Designing a minibinder for an ANTAR domain-containing protein

The target is an ANTAR domain-containing protein from Amycolatopsis thailandensis.

Target sequence: MHRPDPSGLIEQAKGMIMLMCTCDAEQAFAALREVSRHTQVTLHDVADVIVASGTRTVLTTVDEDTARRIRREVRLRIFGAFEK

Starting minibinder: MLEYYRRRLERDLRRIARRVNRGVPRGSRNRVILRLREAYEDSNGNVRARISISIRGRTENEEFVIRDEDSYLRAMIAVFYQAGLASAAYRNQ

Co-folded model of the target and the binder:
């Protein structure tokens, strides 16, 4: 069993955001970059959290405290419409 | 706690459905339907929620354990992704 390489996980997270938000790949990647920038973690770490949360699988690159910070930012940036 | 999450789930599921169904005509069989089927507090004080995702007569159910804000966010990410995946599967057929 081989774990995905870092770029594969990022591509999967982009695809997930495109499906969730009905947006194009450029918009999905920009969302990942903003989450990464605001949480000061790598794109790979952000992707790990999004993929693990969406597919209900285990985290591979970050601990739970870091994942909680990332999920909070994902809510703000990707789910913003739920803020009302 | 149960009533807070029940109301929040009902509201947020409607919001997810609106976003996933953007561009899908009202009345179309290709629209995703999200329903909170069951929500109750278990013996540990956690909220257990069963959510259905339906499209074109097919229904999938998922159960989530919600104890705090983070577990709620994890559940919502999972539902949102699965709803989007379900919608995309039928838009290409």
């Amino acid at each position: 069993m081989h774990r995905p390489d870092p770029s594969g996980l990022i591509e999967q997270a982009k695809g997930m955001i495109m499906l969730m938000c009905t947006c194009d790949a450029e918009q999905a990647f920009a969302a990942l970059r903003e989450v990464s920038r605001h949480t000061q973690v790598t794109l790979h770490d952000v992707a790990d959290v999004i993929v693990a949360s969406g597919t209900r699988t285990v985290l591979t690159t970050v601990d739970e405290d870091t994942a909680r910070r990332i999920r909070r930012e994902v809510r703000l940036r990707i789910f913003g419409a739920f803020e009302k | 706690m149960l009533e807070y999450y029940r109301r929040r789930l009902e509201r947020d599921l409607r919001r997810i459905a609106r976003r996933v169904n953007r561009g899908v005509p009202r009345g179309s069989r290709n629209r995703v339907i999200l329903r909170l089927r069951e929500a109750y507090e278990d013996s540990n004080g956690n909220v257990r929620a069963r959510i259905s995702i339906s499209i074109r007569g097919r229904t999938e159910n998922e159960e989530f354990v919600i104890r705090d804000e983070d577990s709620y966010l994890r559940a919502m990410i999972a539902v949102f992704y699965q709803a989007g995946l379900a919608s995309a599967a039928y838009r290409n057929q």

Every structure and binding outcome here is computed rather than measured.

1. Problem: Is the starting binder improved by N44→R and Y81→S? Solution: It appears not; predicted binding worsens sharply. Binder position 44, in a loop, makes no lasting contact either way. Y81, on the binder's second helix, rests against target M16, M20, G54 and T55, whereas little serine keeps only G54. Losing the ring's coverage is the likelier cause.

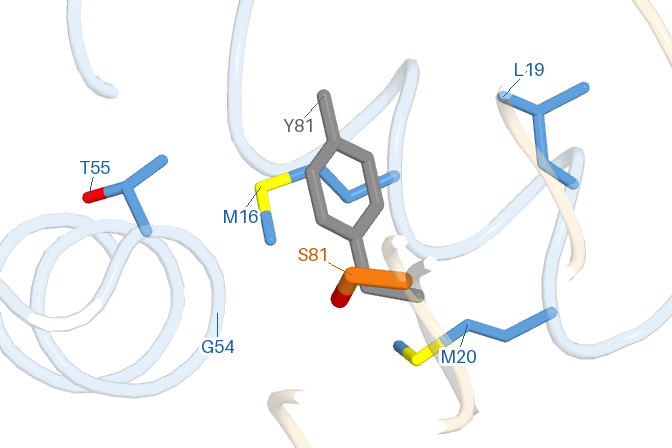
Y81→S beside target M16, M20, G54 and T55, with the old side chain gray, the new one orange and target residues blue. Dashes in these pictures mark polar contacts in a single prediction; the description keeps to bonds found in a majority of the models.

2. Problem: What is the verdict on D12→F, R15→E, E63→Y and D70→W: tighter, looser or the same? Solution: Much looser, by prediction. The variant cannot be placed reliably, so only its old contacts can guide us. Binder D70 forms salt bridges with target R68 and R71, which tryptophan cannot do, though the other substitutions may share the blame.

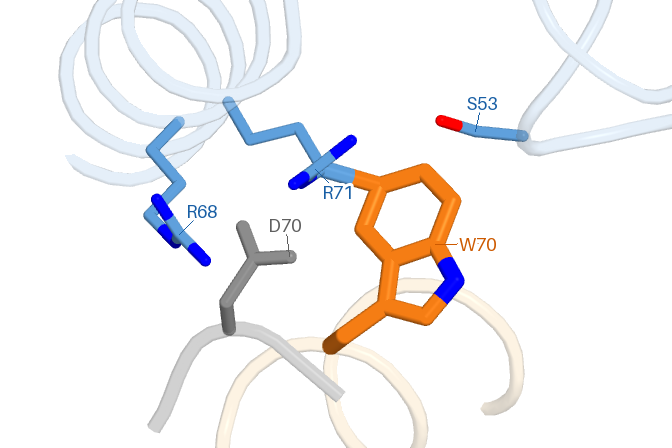
D70→W near target S53, R68 and R71.

3. Problem: What is the expected outcome of F64→L and L85→F relative to the running best? Solution: Binding is likely comparable, and the starting design stays. On the binder's third strand, F64 leans on target R56, while leucine only grazes it. Binder position 85 skims target L19 with either side chain. Neither original residue looks essential.

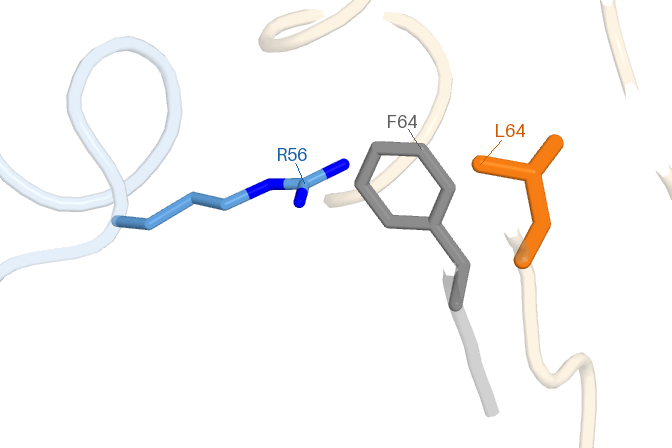
F64→L next to target R56.

4. Problem: How do R15→M, I16→S, R22→Q and D68→K affect the bound state? Solution: It is strongly destabilised in the model, and no trustworthy arrangement emerges. Originally, R15 and I16 on the binder's first helix lie against target F82, and binder D68 pairs with target R68. Serine offers less nonpolar surface and lysine reverses the charge, so either could contribute.

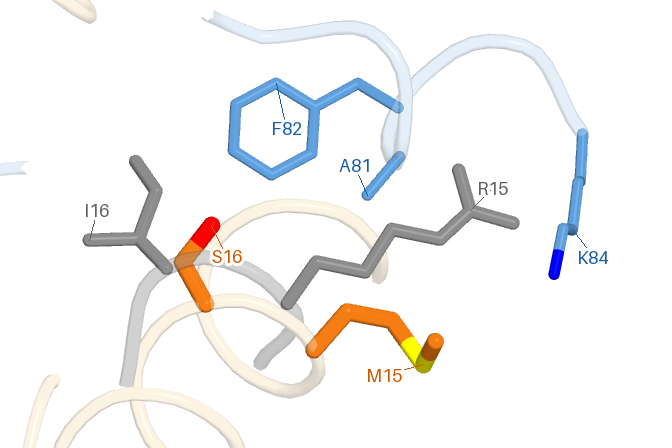
R15→M and I16→S near target F82, with the variant laid onto the earlier design's pose.

5. Problem: If you tried R19→W, A78→V, F80→Q and Q82→M, what would you anticipate? Solution: A steep decline in predicted binding, with the binder's position left uncertain. Binder F80 normally nestles among target M20, F79 and F82, an oily patch that probably suits polar glutamine poorly. The other substitutions are not separately cleared.

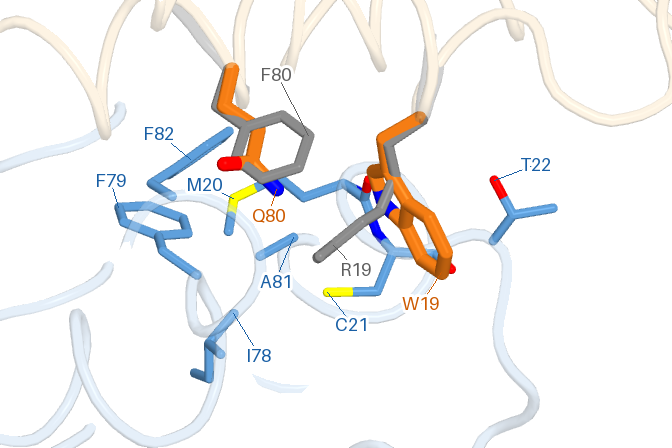
R19→W and F80→Q near target M20, C21, F79 and F82, with the variant laid onto the earlier design's pose.

6. Problem: Do E69→A and F80→L improve binding, or are they a liability? Solution: They are a predicted liability. Binder L80 keeps target M20 but trades F79 and F82 for M16 and L19, suggesting a shifted fit. Binder position 69 only brushes target R75 before and after, although alanine removes a negative charge near that arginine. Either substitution could be responsible.

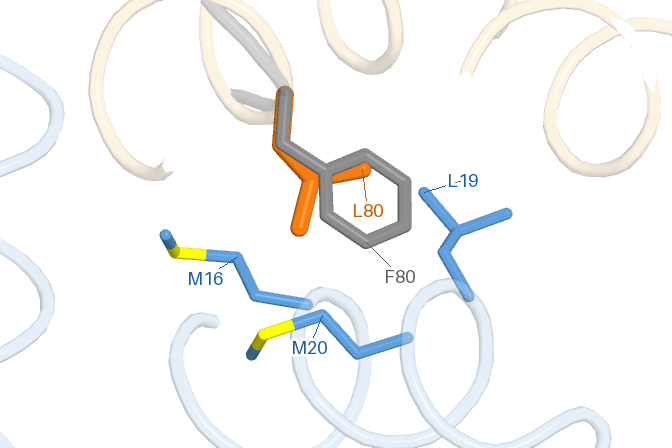
F80→L near target M16, L19 and M20, with the old binder laid onto the new pose.

7. Problem: Is the binder improved by R19→Q and A78→N? Solution: It appears so; predicted binding strengthens, and this becomes the running best. Binder Q19 retains arginine's contact with target C21, adds a hydrogen bond to its backbone and reaches target F82. Binder N78 still touches target R56, as alanine does, and hydrogen-bonds to the backbone of target G54. Both amides plausibly help by satisfying exposed backbone groups.

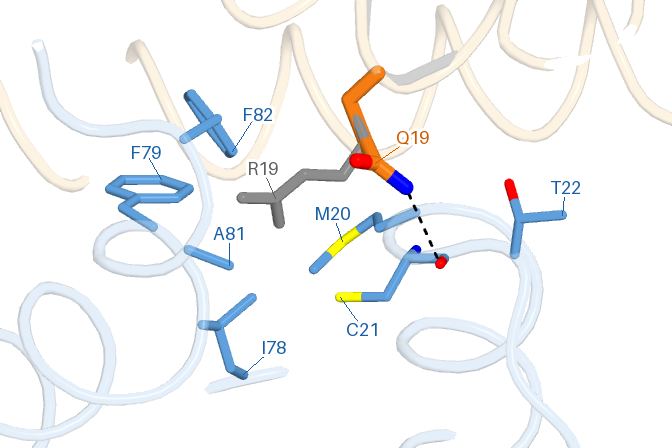
R19→Q near target M20, C21, T22 and F82.

8. Problem: What is the verdict on R15→P, E63→A, F64→W and Y81→F: tighter, looser or the same? Solution: Looser, by prediction. Binder F81 and W64 preserve their predecessors' contacts. However, P15 largely withdraws from target F82 and E83, and A63 loses the backbone hydrogen bond with target R56. Proline also tends to disrupt helices, so the missing tyrosine hydroxyl need not be the cause.

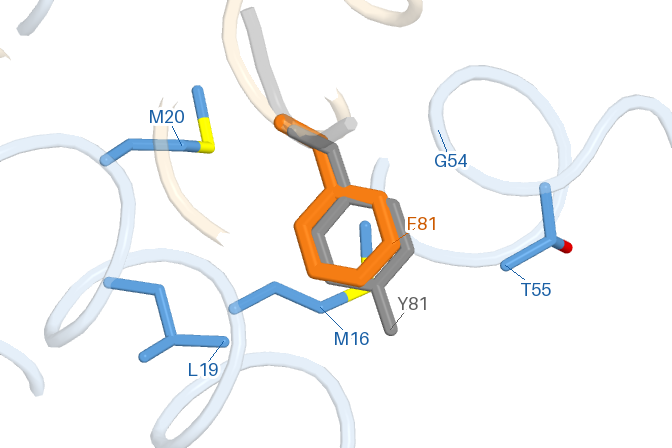
Y81→F beside target M16, M20 and G54.

9. Problem: What is the expected outcome of F80→Y and Y81→L relative to the running best? Solution: Binding is likely to be greatly impaired. Binder Y80 loses target F82, and binder L81 loses target M20. A hydroxyl added at one hydrophobic site and a ring removed from the next may both loosen the central packing.

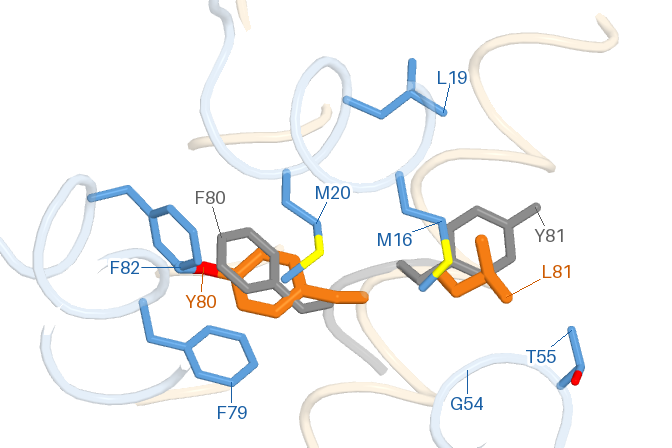
F80→Y and Y81→L near target M16, M20, G54, F79 and F82.

10. Problem: How do E63→R, F64→Y, M76→V and R91→L affect the bound state? Solution: It is predicted to be destabilised. Binder R63 and Y64 still engage target R56, and V76 still meets target F79. Binder L91 gives up a marginal touch on target T22, and L85 slips off target L19. These modest changes offer no clear explanation.

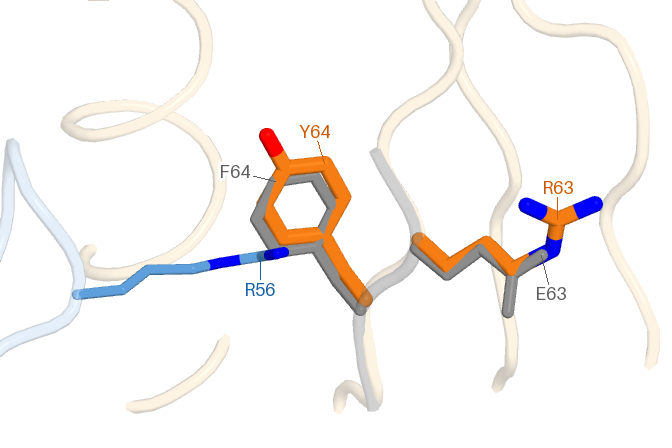
F64→Y and E63→R beside target R56.

11. Problem: If you tried L73→M and R91→Q, what would you anticipate? Solution: A large decline in predicted binding. On the binder's second helix, L73 lies against target R71 and R75; methionine keeps R75 but exchanges R71 for F79. Binder Q91 loses arginine's faint contact with target T22. The contacts hardly account for so large a drop.

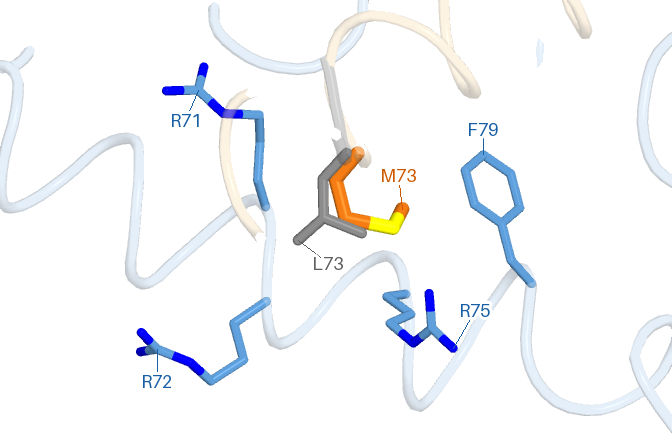
L73→M near target R71, R75 and F79.

12. Problem: Do E63→R, L73→M, M76→P and F80→A improve binding, or are they a liability? Solution: They are a serious liability, according to the prediction. Binder positions 63 and 73 keep their partners, but P76 nearly leaves target F79 and A80 no longer reaches target F82. Proline probably strains the second helix just where alanine underfills the hydrophobic patch.

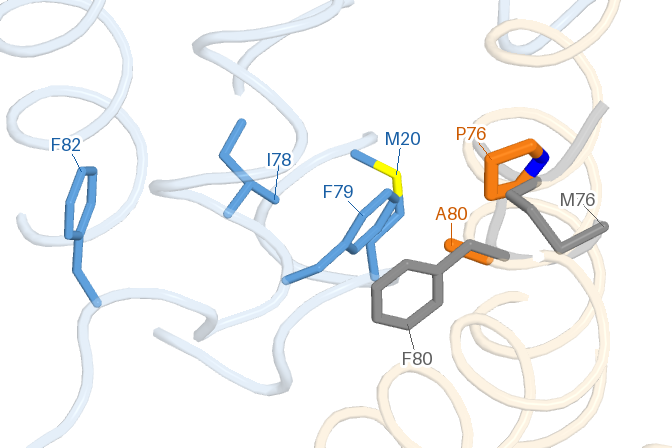
F80→A and M76→P near target M20, F79 and F82.

13. Problem: Is the binder improved by R15→Y, I16→W, E62→W and R74→Y? Solution: It appears not; predicted binding worsens greatly. Binder Y74 removes a positive charge beside target R71, and Y15 gains a hydrogen bond to the backbone of target F82. But W62 sacrifices the salt bridge with target R56, W16 finds no stable partner, and binder Q19 lets go of target C21. The losses seem to outweigh the gains.

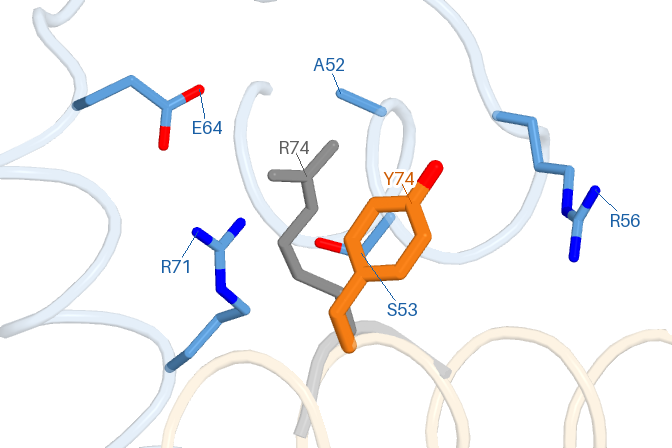
R74→Y near target S53, R56 and R71.

14. Problem: What is the verdict on D70→E and L73→A: tighter, looser or the same? Solution: Far looser, by prediction. Binder E70 preserves aspartate's salt bridge with target R71, yet both A73 and the binder's I77 lose touch with that arginine. Reduced packing around its long side chain is a plausible cause, though glutamate's extra length could also matter.

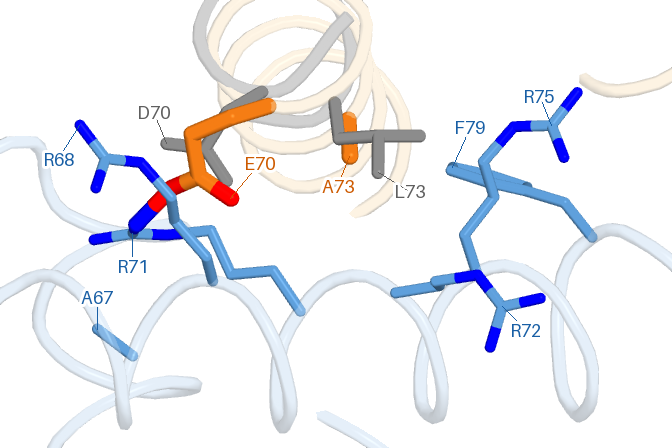
D70→E and L73→A near target R68, R71 and R75.

15. Problem: What is the expected outcome of F64→H and G84→A relative to the running best? Solution: Binding is likely improved, and both substitutions carry forward. Binder H64 hydrogen-bonds to target R56, where phenylalanine offers only packing. On the second helix, binder G84 scarcely reaches target L19, while alanine's methyl group settles against L19 and M20. Alanine also favors helices more than glycine does. Either substitution, or both, could supply the gain.

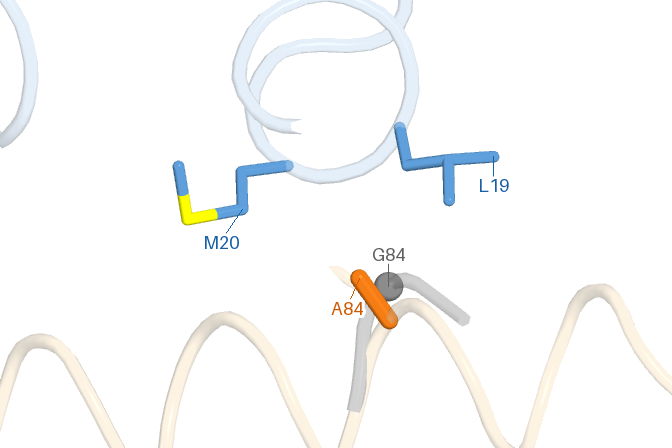
G84→A beside target L19 and M20.

16. Problem: How do D12→H, D68→E, M76→G and F80→D affect the bound state? Solution: It is severely destabilised in the model, with no dependable placement. In the running best, binder M76 touches target F82, and F80 contacts target M20, F79 and F82. Glycine removes a side chain and aspartate brings charge to a nonpolar surface, making these the likeliest culprits.

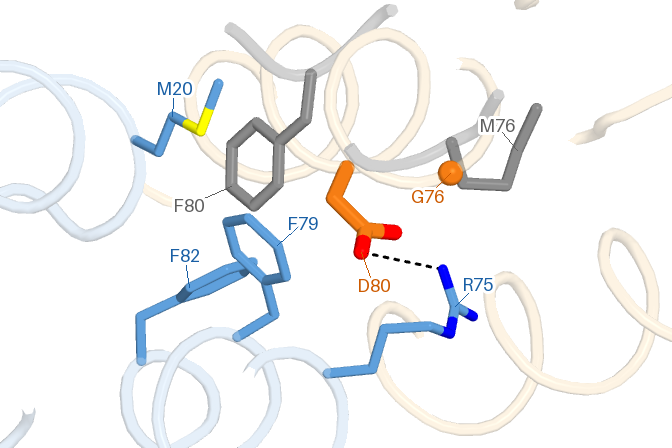
F80→D and M76→G near target M20, F79 and F82.

17. Problem: If you tried D70→W and Y81→L, what would you anticipate? Solution: A major decline in predicted binding, again without a credible docked structure. The pair removes binder D70's salt bridge with target R71 and the ring covering target M16, M20, G54 and T55. Each substitution has appeared in another poor variant, but neither is tested alone.

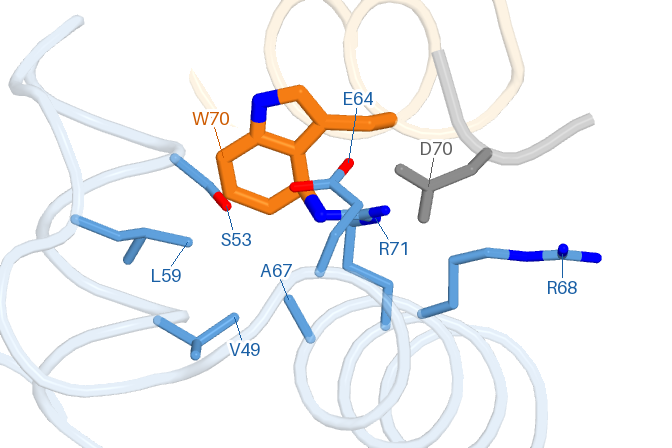
D70→W near target E64, R68 and R71.

18. Problem: Do Y81→I and L85→H improve binding, or are they a liability? Solution: They are a large predicted liability. Binder I81 keeps target M16, M20 and G54 but misses T55, while position 85 remains on the fringe of target L19. Branched isoleucine may be a poor stand-in for a flat ring, consistent with the leucine variants.

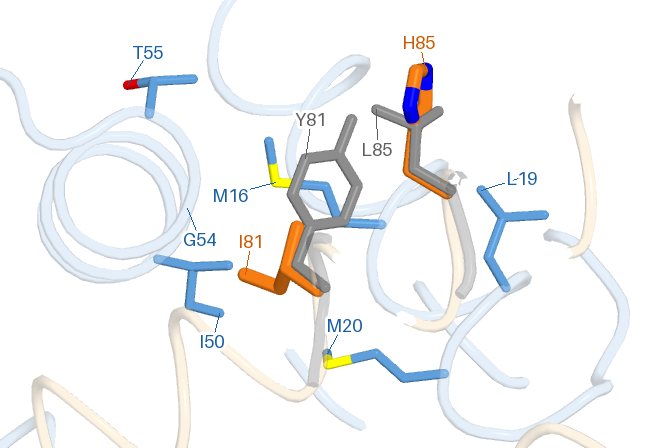
Y81→I and L85→H near target M16, L19, M20, G54 and T55.

19. Problem: Is the binder improved by R8→N, E63→R, L73→T and F80→L? Solution: It appears so; predicted binding strengthens, and all are kept. Binder N8 removes a positive charge near target R75. T73 adds a hydrogen bond to that arginine and also reaches target R71, while R63 preserves the backbone hydrogen bond with target R56. Unlike in round 6, L80 holds target M20, F79 and F82, suggesting that leucine's fit depends on its surroundings. No single substitution can claim the gain.

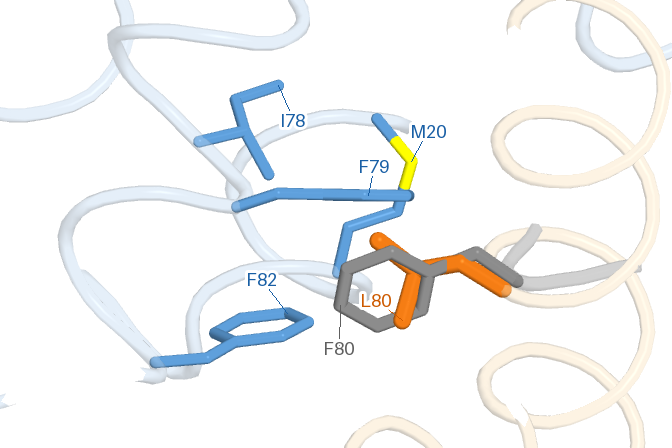
F80→L among target M20, F79 and F82.

The best design overall combines the substitutions from rounds 7, 15 and 19. It is predicted to bind far better than the start, with a confidently modelled interface.

Final minibinder: MLEYYRRNLERDLRRIARQVNRGVPRGSRNRVILRLREAYEDSNGNVRARISISIRGRTENERHVIRDEDSYTRAMINVLYQAALASAAYRNQ

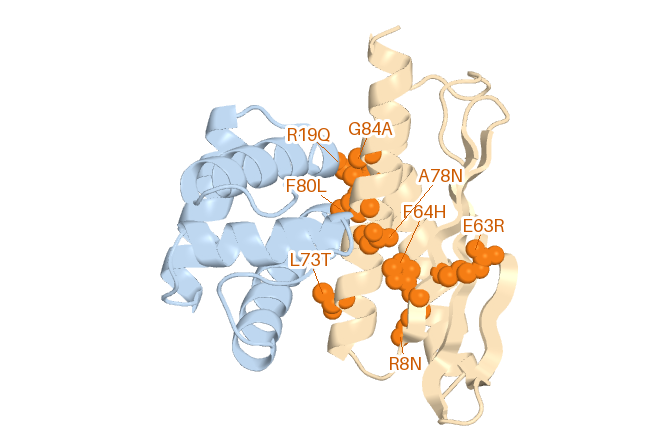
The final complex, with the target pale blue, the binder pale orange and side chains that differ from the start as orange spheres.

So what does this target want? The predictions favor a helix with a hydrophobic center, though substitutions always came in groups, so preferences at single positions are inferences. Binder position 81 favors tyrosine over target M16, M20, G54 and T55. Position 80 suits phenylalanine or, in the right setting, leucine against target M20, F79 and F82. Binder M76, I77 and a small A84 extend that packing.

Around this center, the predictions favor polar partners. Binder Q19 and N78 offer amides to the target backbone at M20, C21 and G54. Binder E62 and D70 supply negative charges for target R56 and R71, and T73 hydrogen-bonds to target R75. Histidine suits binder position 64 beside target R56, although the final model shows packing there rather than a hydrogen bond. Binder R15 pairs with target E83.

The predictions discourage replacing binder Y81, putting polar or tiny residues at 80, placing proline or glycine in the contacting helices, and trading the acids at 62 and 70 for bulky aromatics.